# Substitutions in a nanobody against a DUF551 domain-containing protein

The target is a DUF551 domain-containing protein, or possibly one domain of it. Its binding site combines short strands, their neighboring loops and a helix. The binder is a 121-residue nanobody (VHH).

Target sequence: MSQLDWMSGDTKPDRQGYYETRYDTGCTAITLYSVLGWMPVKTPGNMVSWRPLPPAVEKEEAERHIQELRAAQSHIPMDY

Starting nanobody: QVQLVETGGGSVQAGDSLTLSCAASERTSSIVPMGWYRQVPGKEREPVAALLISDGRTNYADSVEGRFTISRDNAKNTMYLRMSSLKPEDTAVYYCAAVYIDPGGHFNSYWGQGTQVTVSS

Predicted complex (target, then binder):
């Protein structure tokens, strides 16, 4: 059982990070919230709620995203 | 530390177009999203447009969808916001922002000093 309940989609997290988001279609996704708001996901529907992720899961998602970003830039001559 | 510099702001009339640019001072490989937000004095800041670096997906505020286009020049580490069909309610200070994940998994956000856009009726 999660330590935290779902928060209304009308509210915003207090800090940037990855969160679990839930949609009016019943689907869920792991979605980045930042100073730029919620980032787009391919999950159909409108977001209706969100909740924090366990720290280990959030860290894994961040690492995966960094690796994905580096792979997308592997053929471009850019410094890391 | 990344520094962002906005250019392209100014005063225009309703219906005009304007393109904002945002250049990063350094190359960065760990920027997750880049985008724009705006602030009208006395109101909370509002996200305007965001671009996810990993796959290029974009998101726009409802108030600007269909009128504004965010794009990025991957080779120049520069982001653009093309604003068309401008309205007086688009008047605000526009800030570009970048969200960076450091090797420790912590989020850092960077933003510029802002550029004023004023739209007269």
């Amino acid at each position: 059982m999660s330590q935290l309940d779902w928060m209304s989609g009308d509210t915003k997290p207090d800090r940037q990070g990855y969160y679990e988001t839930r949609y009016d279609t019943g689907c869920t996704a792991i979605t980045l919230y930042s100073v730029l708001g919620w980032m787009p996901v391919k999950t159909p529907g409108n977001m209706v709620s969100w909740r924090p992720l366990p720290p280990a899961v959030e860290k894994e998602e961040a690492e995966r995203h960094i690796q994905e970003l580096r792979a997308a830039q592997s053929h471009i001559p850019m410094d890391y | 530390q990344v520094q962002l510099v906005e250019t392209g702001g100014g005063s225009v009339q309703a219906g005009d177009s304007l393109t904002l640019s945002c250049a990063a001072s350094e190359r960065t490989s760990s920027i997750v999203p880049m985008g724009w937000y705006r602030q009208v004095p006395g109101k909370e800041r509002e996200p305007v447009a965001a671009l996810l670096i990993s796959d290029g997906r974009t998101n726009y505020a409802d108030s600007v969808e269909g009128r504004f286009t965010i794009s990025r020049d991957n080779a120049k580490n520069t982001m653009y916001l093309r604003m068309s069909s401008l309205k007086p309610e688009d008047t605000a200070v526009y800030y570009c922002a970048a969200v960076y994940i450091d090797p420790g998994g912590h989020f850092n956000s960077y933003w510029g000093q802002g550029t004023q856009v004023t739209v007269s009726s």

Residues are numbered sequentially along each chain, not by an antibody scheme. Every structure and binding outcome here is computed, and none has been measured. Each step makes substitutions in the template, the best design so far, and is compared with it.

## Step 1: I53L and R57F

With I53L and R57F in CDR2, predicted binding is weakened relative to the template. Ile53 has no stable contact, whereas Arg57 hydrogen-bonds to the backbone of target Pro40 and lies against Pro40 and Lys42. Phenylalanine cannot make that bond, a plausible cost, but the variant has no reliable placement to inspect. The template stays.

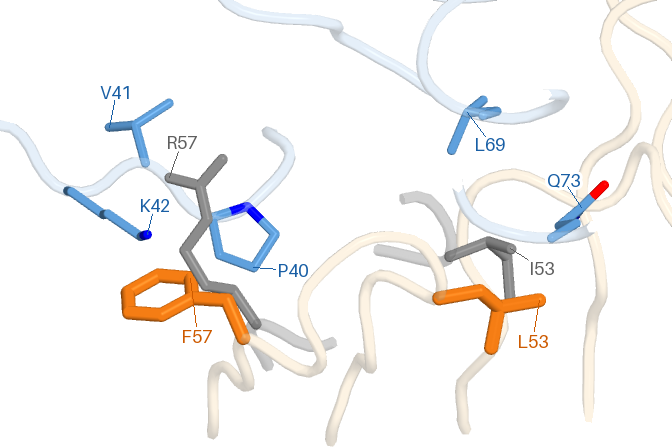
R57F and I53L near target Pro40, Val41, Lys42, Leu69 and Gln73, with old side chains gray, new ones orange and target residues blue. Only one of the repeated predictions is pictured each time, with dashes for its possible hydrogen bonds; a bond that most other predictions lack is treated as absent in the text.

## Step 2: N59M and F107I

The model says N59M with F107I weakens the interface. In CDR2, Asn59 hydrogen-bonds to the backbone of target Trp38. In CDR3, Phe107 rests against target Gln16, Gly17, Tyr18 and Leu32. Losing either the amide or the broad ring could matter, and the variant's position is too uncertain to say which. Both are dropped.

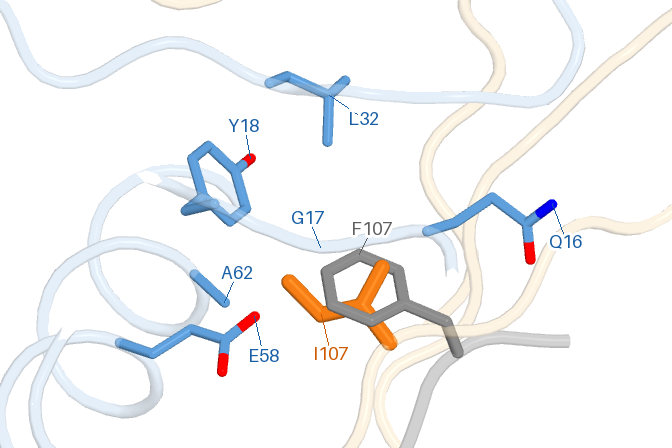
F107I beside target Gln16, Gly17, Tyr18, Leu32, Glu58 and Ala62.

## Step 3: Y100S and G105L

Y100S and G105L, both in CDR3, are predicted to favor binding. Position 100 makes no lasting contact before or after. Gly105 makes none either, but leucine reaches target Tyr18, Glu58, Lys59 and Ala62. Binder Ile101 also gains target Tyr18 and Leu32, and Ser54 gains Leu69, while Val99 loses Ser34.

Covering a ring and the nonpolar stems of charged side chains with leucine is a likely benefit, though the substitutions are not tested separately. This becomes the template.

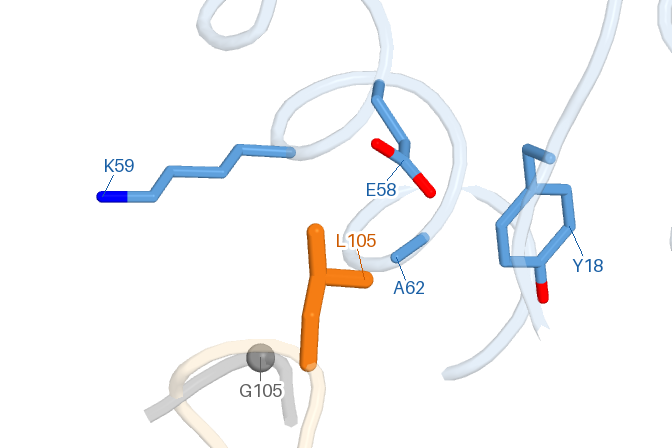
G105L among target Tyr18, Glu58, Lys59 and Ala62.

## Step 4: M34I and R57F

The M34I, R57F variant is a weaker predicted binder than the template. Met34 in CDR1 only grazes target Leu36, while Arg57 lies along Pro40 and Lys42. The variant cannot be placed with confidence. A second setback involving R57F suggests that a rigid ring suits this loop less than flexible arginine, although each has a second substitution alongside. Neither is kept.

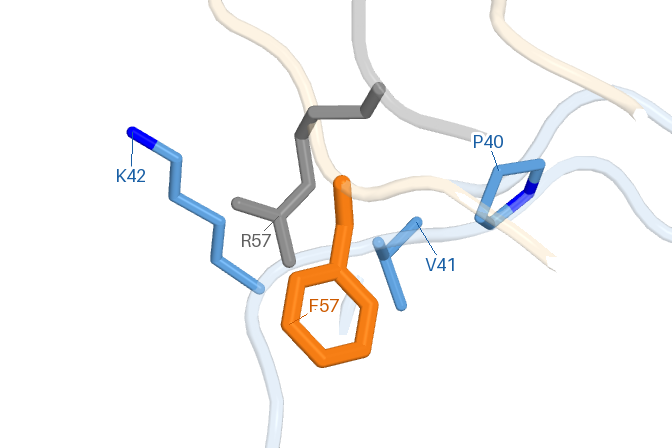
R57F next to target Pro40, Val41 and Lys42.

## Step 5: S29N and A50T

The computed outcome for S29N with A50T is about flat. In CDR1, Asn29 still touches target Arg70 but lacks serine's hydrogen bond to it. In CDR2, Ala50 contacts target Met39, whereas the bulkier threonine only brushes Leu36 and Pro40.

Binder Val99 regains target Ser34, while Pro47 loses Leu36 and Asn59 loses its bond to Trp38. Those hydrogen bonds therefore seem dispensable here. The template is unchanged.

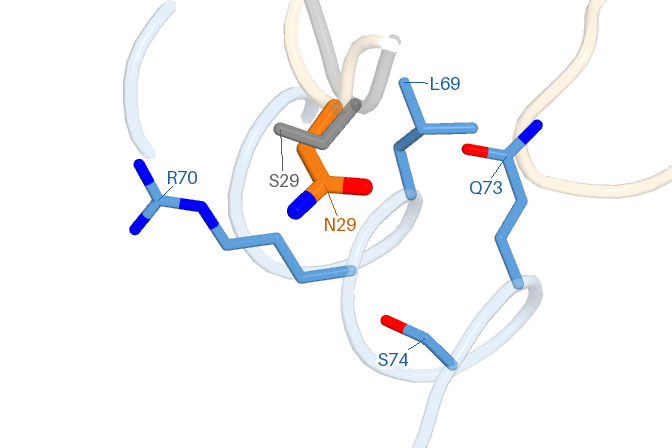
S29N near target Leu69, Arg70, Gln73 and Ser74.

## Step 6: S30N and I101L

With S30N and I101L, predicted binding improves. Position 30 in CDR1 skims target Leu69 either way. Leu101 keeps target Tyr18 and Ile66 but trades Leu32 for Ala62. Binder Leu105 loses target Lys59, and Ser54 gains Glu68, with binder Asp55 now close to that like charge.

Leucine branches farther from the backbone than isoleucine and may fit better between strand and helix, though S30N could contribute. Both are carried forward.

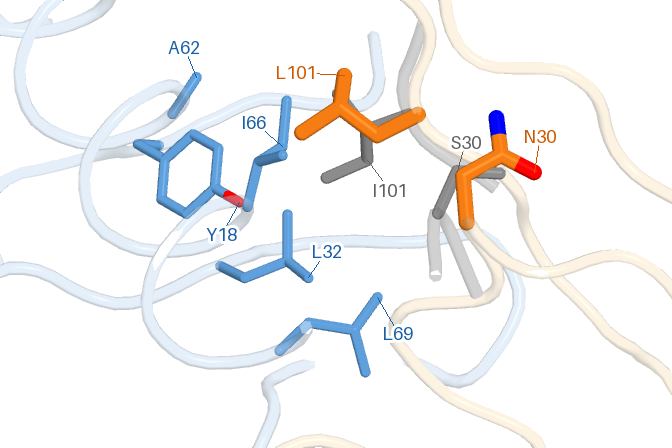
I101L and S30N with target Tyr18, Leu32, Ala62, Ile66 and Leu69.

## Step 7: N59I and L101I

With N59I and L101I, predicted binding is greatly weakened. In the template, Asn59 touches target Pro40, and Leu101 meets Tyr18, Ala62 and Ile66. The variant yields no dependable complex. Earlier templates accommodate Ile101, so the branched, nonpolar Ile59 may add to the cost of reversing I101L. The template stays.

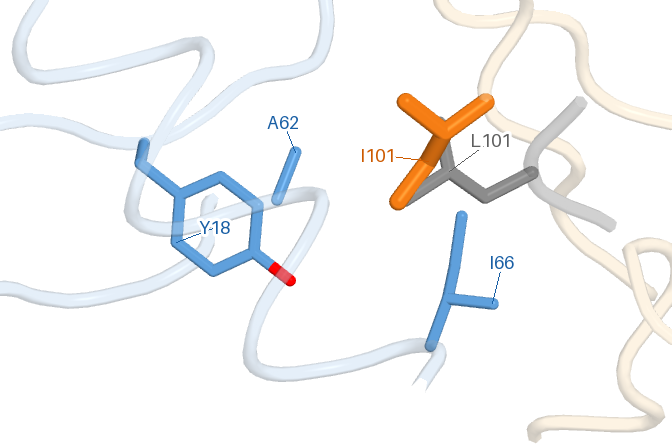
L101I against target Tyr18, Ala62 and Ile66.

## Step 8: S54V

The model says S54V leaves the interface about as strong as before. Ser54 in CDR2 hydrogen-bonds to target His65 and touches Glu68 and Leu69. Valine contacts the same residues without the bond. Binder Asp55 is no longer close to target Glu68, and Trp111 loses Val35. Nonpolar contact and reduced repulsion may offset the losses. Serine remains in the template.

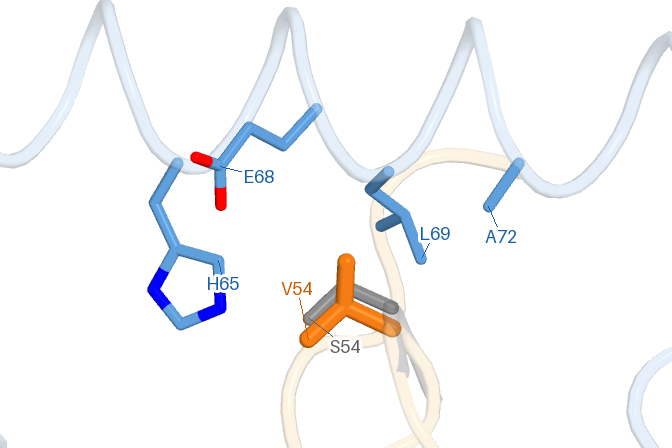
S54V beside target His65, Glu68, Leu69 and Ala72.

## Step 9: S54L and L101K

S54L with L101K is predicted to strongly disfavor binding, and no convincing arrangement emerges. Lysine would bring a charge into the hydrophobic patch of target Tyr18, Ala62 and Ile66. Leu54 gives up the bond to His65, but so does the tolerated valine, so any harm there more likely reflects size or shape. Both are discarded.

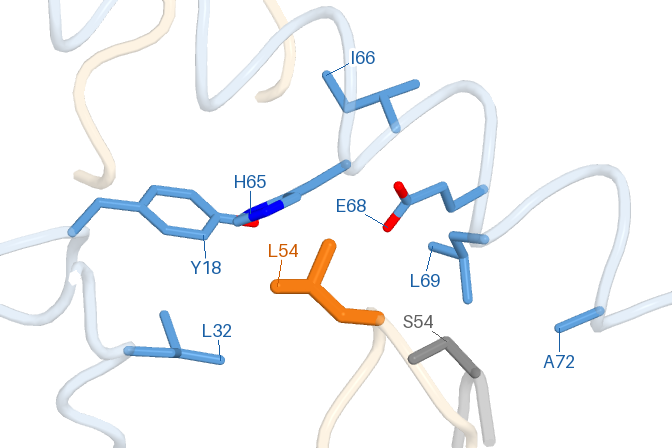
S54L with target Tyr18, Leu32, His65, Ile66, Glu68, Leu69 and Ala72.

## Step 10: I53P

The I53P variant is a stronger predicted binder than the template. Ile53 by now leans on target Leu69, whereas proline only grazes Leu69 and Ala72. Binder Arg57 gains a hydrogen bond to the backbone of target Val41, and Trp111 loses Val35. Since direct contact shrinks, the benefit may come from proline restricting CDR2 to a useful shape. It joins the template.

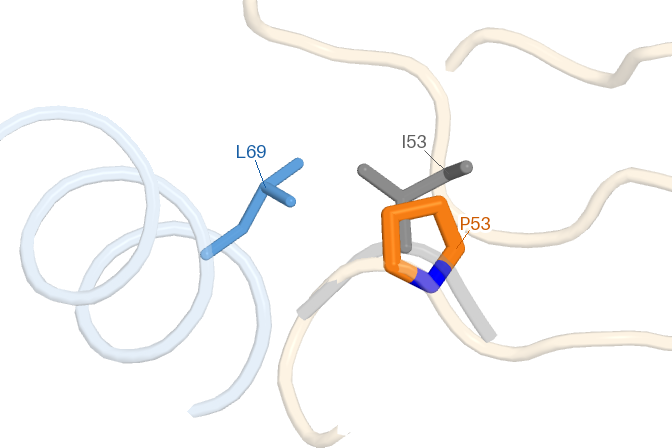
I53P next to target Leu69.

## Step 11: S29R

The computed outcome for S29R is essentially flat. Ser29 has a backbone-mediated hydrogen bond with target Gln73, which disappears as Arg29 settles near the like-charged Arg70. The contacts look less favorable and do not explain the tolerance. The template keeps serine.

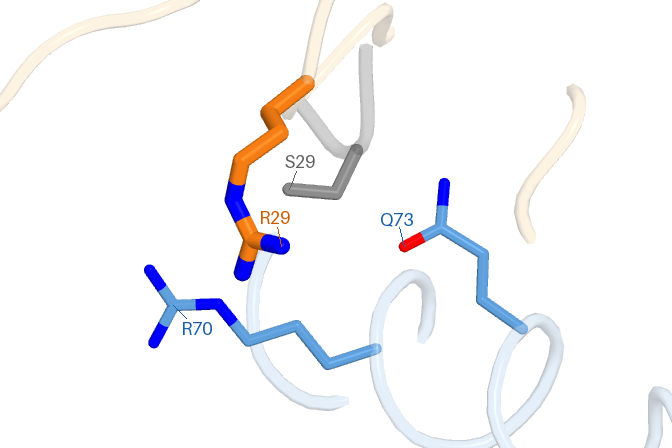
S29R near target Arg70 and Gln73.

## Step 12: S109Y

With S109Y, predicted binding suffers badly. Ser109 in CDR3 hydrogen-bonds to target Gln16 and touches Val35. Tyrosine retains only the Val35 contact. It also has a hydroxyl, but at the end of a large ring, probably too far out to replace serine's. Ser109 stays.

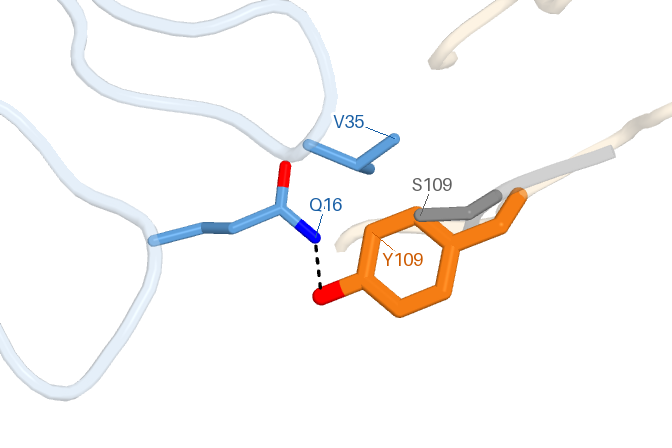
S109Y beside target Gln16 and Val35.

## Step 13: P33L and P53T

With P33L and P53T, predicted binding is roughly unchanged. In CDR1, Leu33 keeps proline's contacts with target Leu32 and Met39 but loses Leu36. Thr53 skims target Leu69 and no longer Ala72.

Binder Arg57 and Val99 gain contact with target Val41 and Ser34, respectively. Meanwhile binder Val32 loses target Leu32, Ala50 loses Met39, and Ser54 loses its bond to His65. These shifts may cancel out, and both prolines remain.

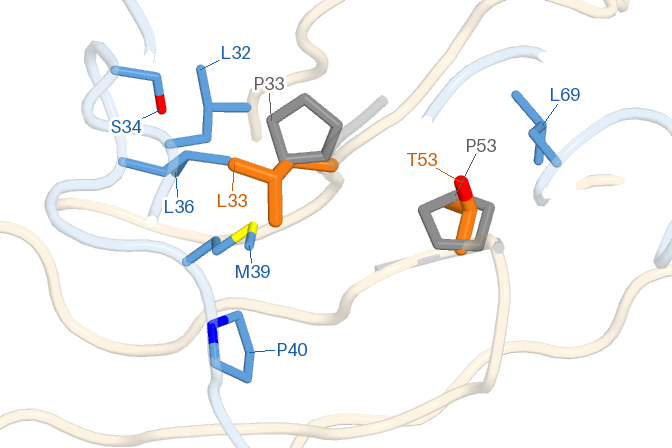
P33L and P53T with target Leu32, Ser34, Leu36, Met39, Pro40 and Leu69.

## Step 14: G35A and L101T

The model says G35A with L101T sharply weakens the interface, leaving the binder's position unresolved. Gly35 in CDR1 lies just within reach of target Leu36, where a methyl group might crowd the fit. Threonine is shorter and more polar than Leu101 and would probably cover target Tyr18, Ala62 and Ile66 poorly. Either could be responsible, and neither is kept.

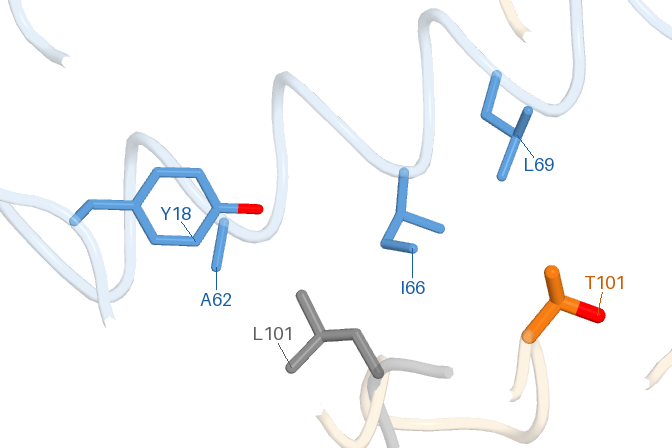
L101T, with the variant laid onto the template's pose, near target Tyr18, Ala62, Ile66 and Leu69.

## Step 15: P53L and F107Y

P53L with F107Y is predicted to disfavor binding. Leu53 only brushes target Leu69. Tyr107 keeps target Gln16, Gly17 and Tyr18, adding a hydrogen bond to Glu58 and a backbone-mediated one with Gln16, but loses Leu32. Binder Pro103 gains target Ile66, while Val32 loses Leu32 and His65, and Pro33 loses Leu36.

The new bonds apparently fail to repay the lost nonpolar contact or the loss of proline. The template stays.

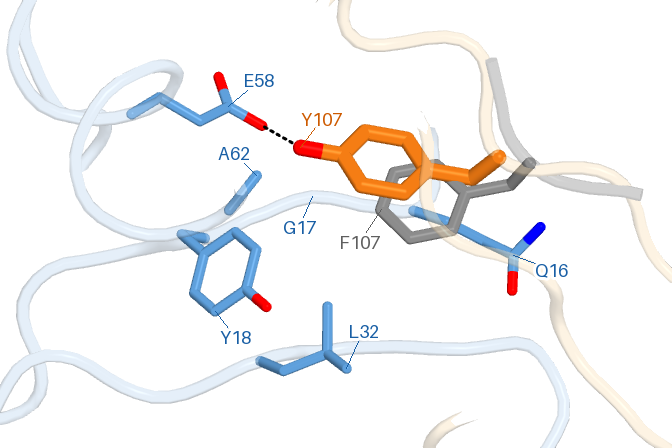
F107Y among target Gln16, Gly17, Tyr18, Leu32, Glu58 and Ala62.

## Step 16: P33V and S54V

The P33V, S54V variant is a stronger predicted binder than the template. Val33 keeps target Leu36 and Met39 and exchanges Leu32 for Ser34, while framework Tyr37 of the binder gains Leu36. Val54 again lies against target His65, Glu68 and Leu69. Binder Asp55 is no longer near Glu68, and Arg57 loses its bond to Val41.

S54V alone is neutral on an earlier template, which points to P33V or the combination, perhaps through a closer fit around Leu36. Both are kept.

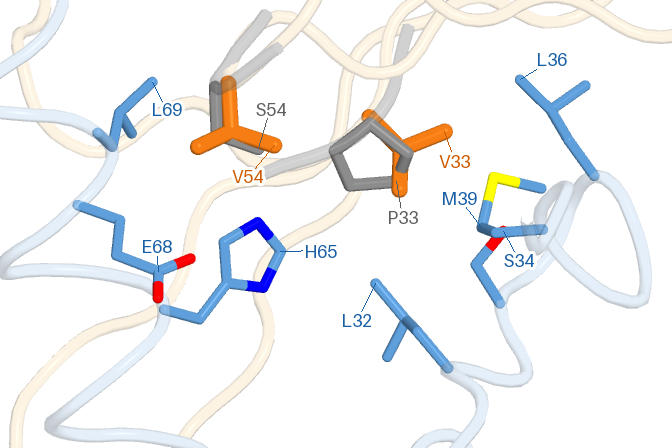
P33V and S54V with target Leu32, Ser34, Leu36, Met39, His65, Glu68 and Leu69.

## The final design

The best design carries S30N, P33V, I53P, S54V, Y100S, I101L and G105L. It is predicted to bind far better than the start, with a confidently modelled interface.

Final nanobody: QVQLVETGGGSVQAGDSLTLSCAASERTSNIVVMGWYRQVPGKEREPVAALLPVDGRTNYADSVEGRFTISRDNAKNTMYLRMSSLKPEDTAVYYCAAVSLDPGLHFNSYWGQGTQVTVSS

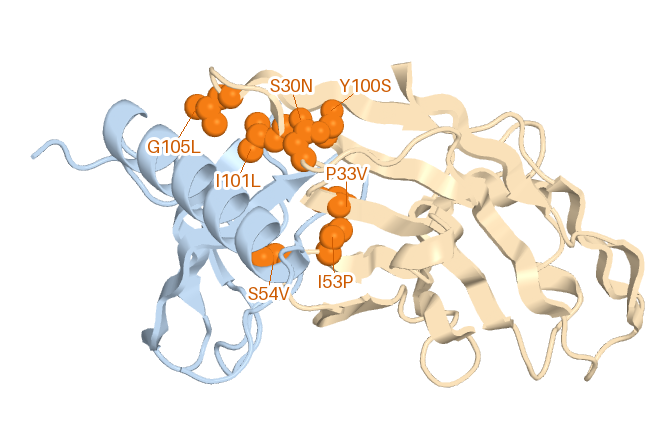
The whole final complex, with the target pale blue, the binder pale orange and side chains that differ from the start as orange spheres.

## What this target wants from a binder

The predictions favor hydrophobic CDR3 side chains around target Tyr18: Leu101 extending to Ala62 and Ile66, Leu105 to Glu58, and Phe107 to Gln16, Gly17 and Leu32. Target Leu36 is covered by binder Val33, Tyr37, Pro47, Ala50 and Ala97, and Met39 by Val33, Ala50 and Leu52. Compact binder residues suit the helix, with Val32 at His65, Val54 along His65, Glu68 and Leu69, and Pro53 probably shaping CDR2.

They also favor keeping small, polar Ser109 facing target Gln16, with binder Arg57 and Asn59 bonding to the backbone of target Pro40 and Trp38. Binder position 29 is tolerant.

The clearest thing to avoid is a bulky ring at binder position 109. Paired substitutions argue more tentatively against polar or charged residues at 101, hydrophobic replacements at 57 and 59, and replacing Phe107, even for extra hydrogen bonds.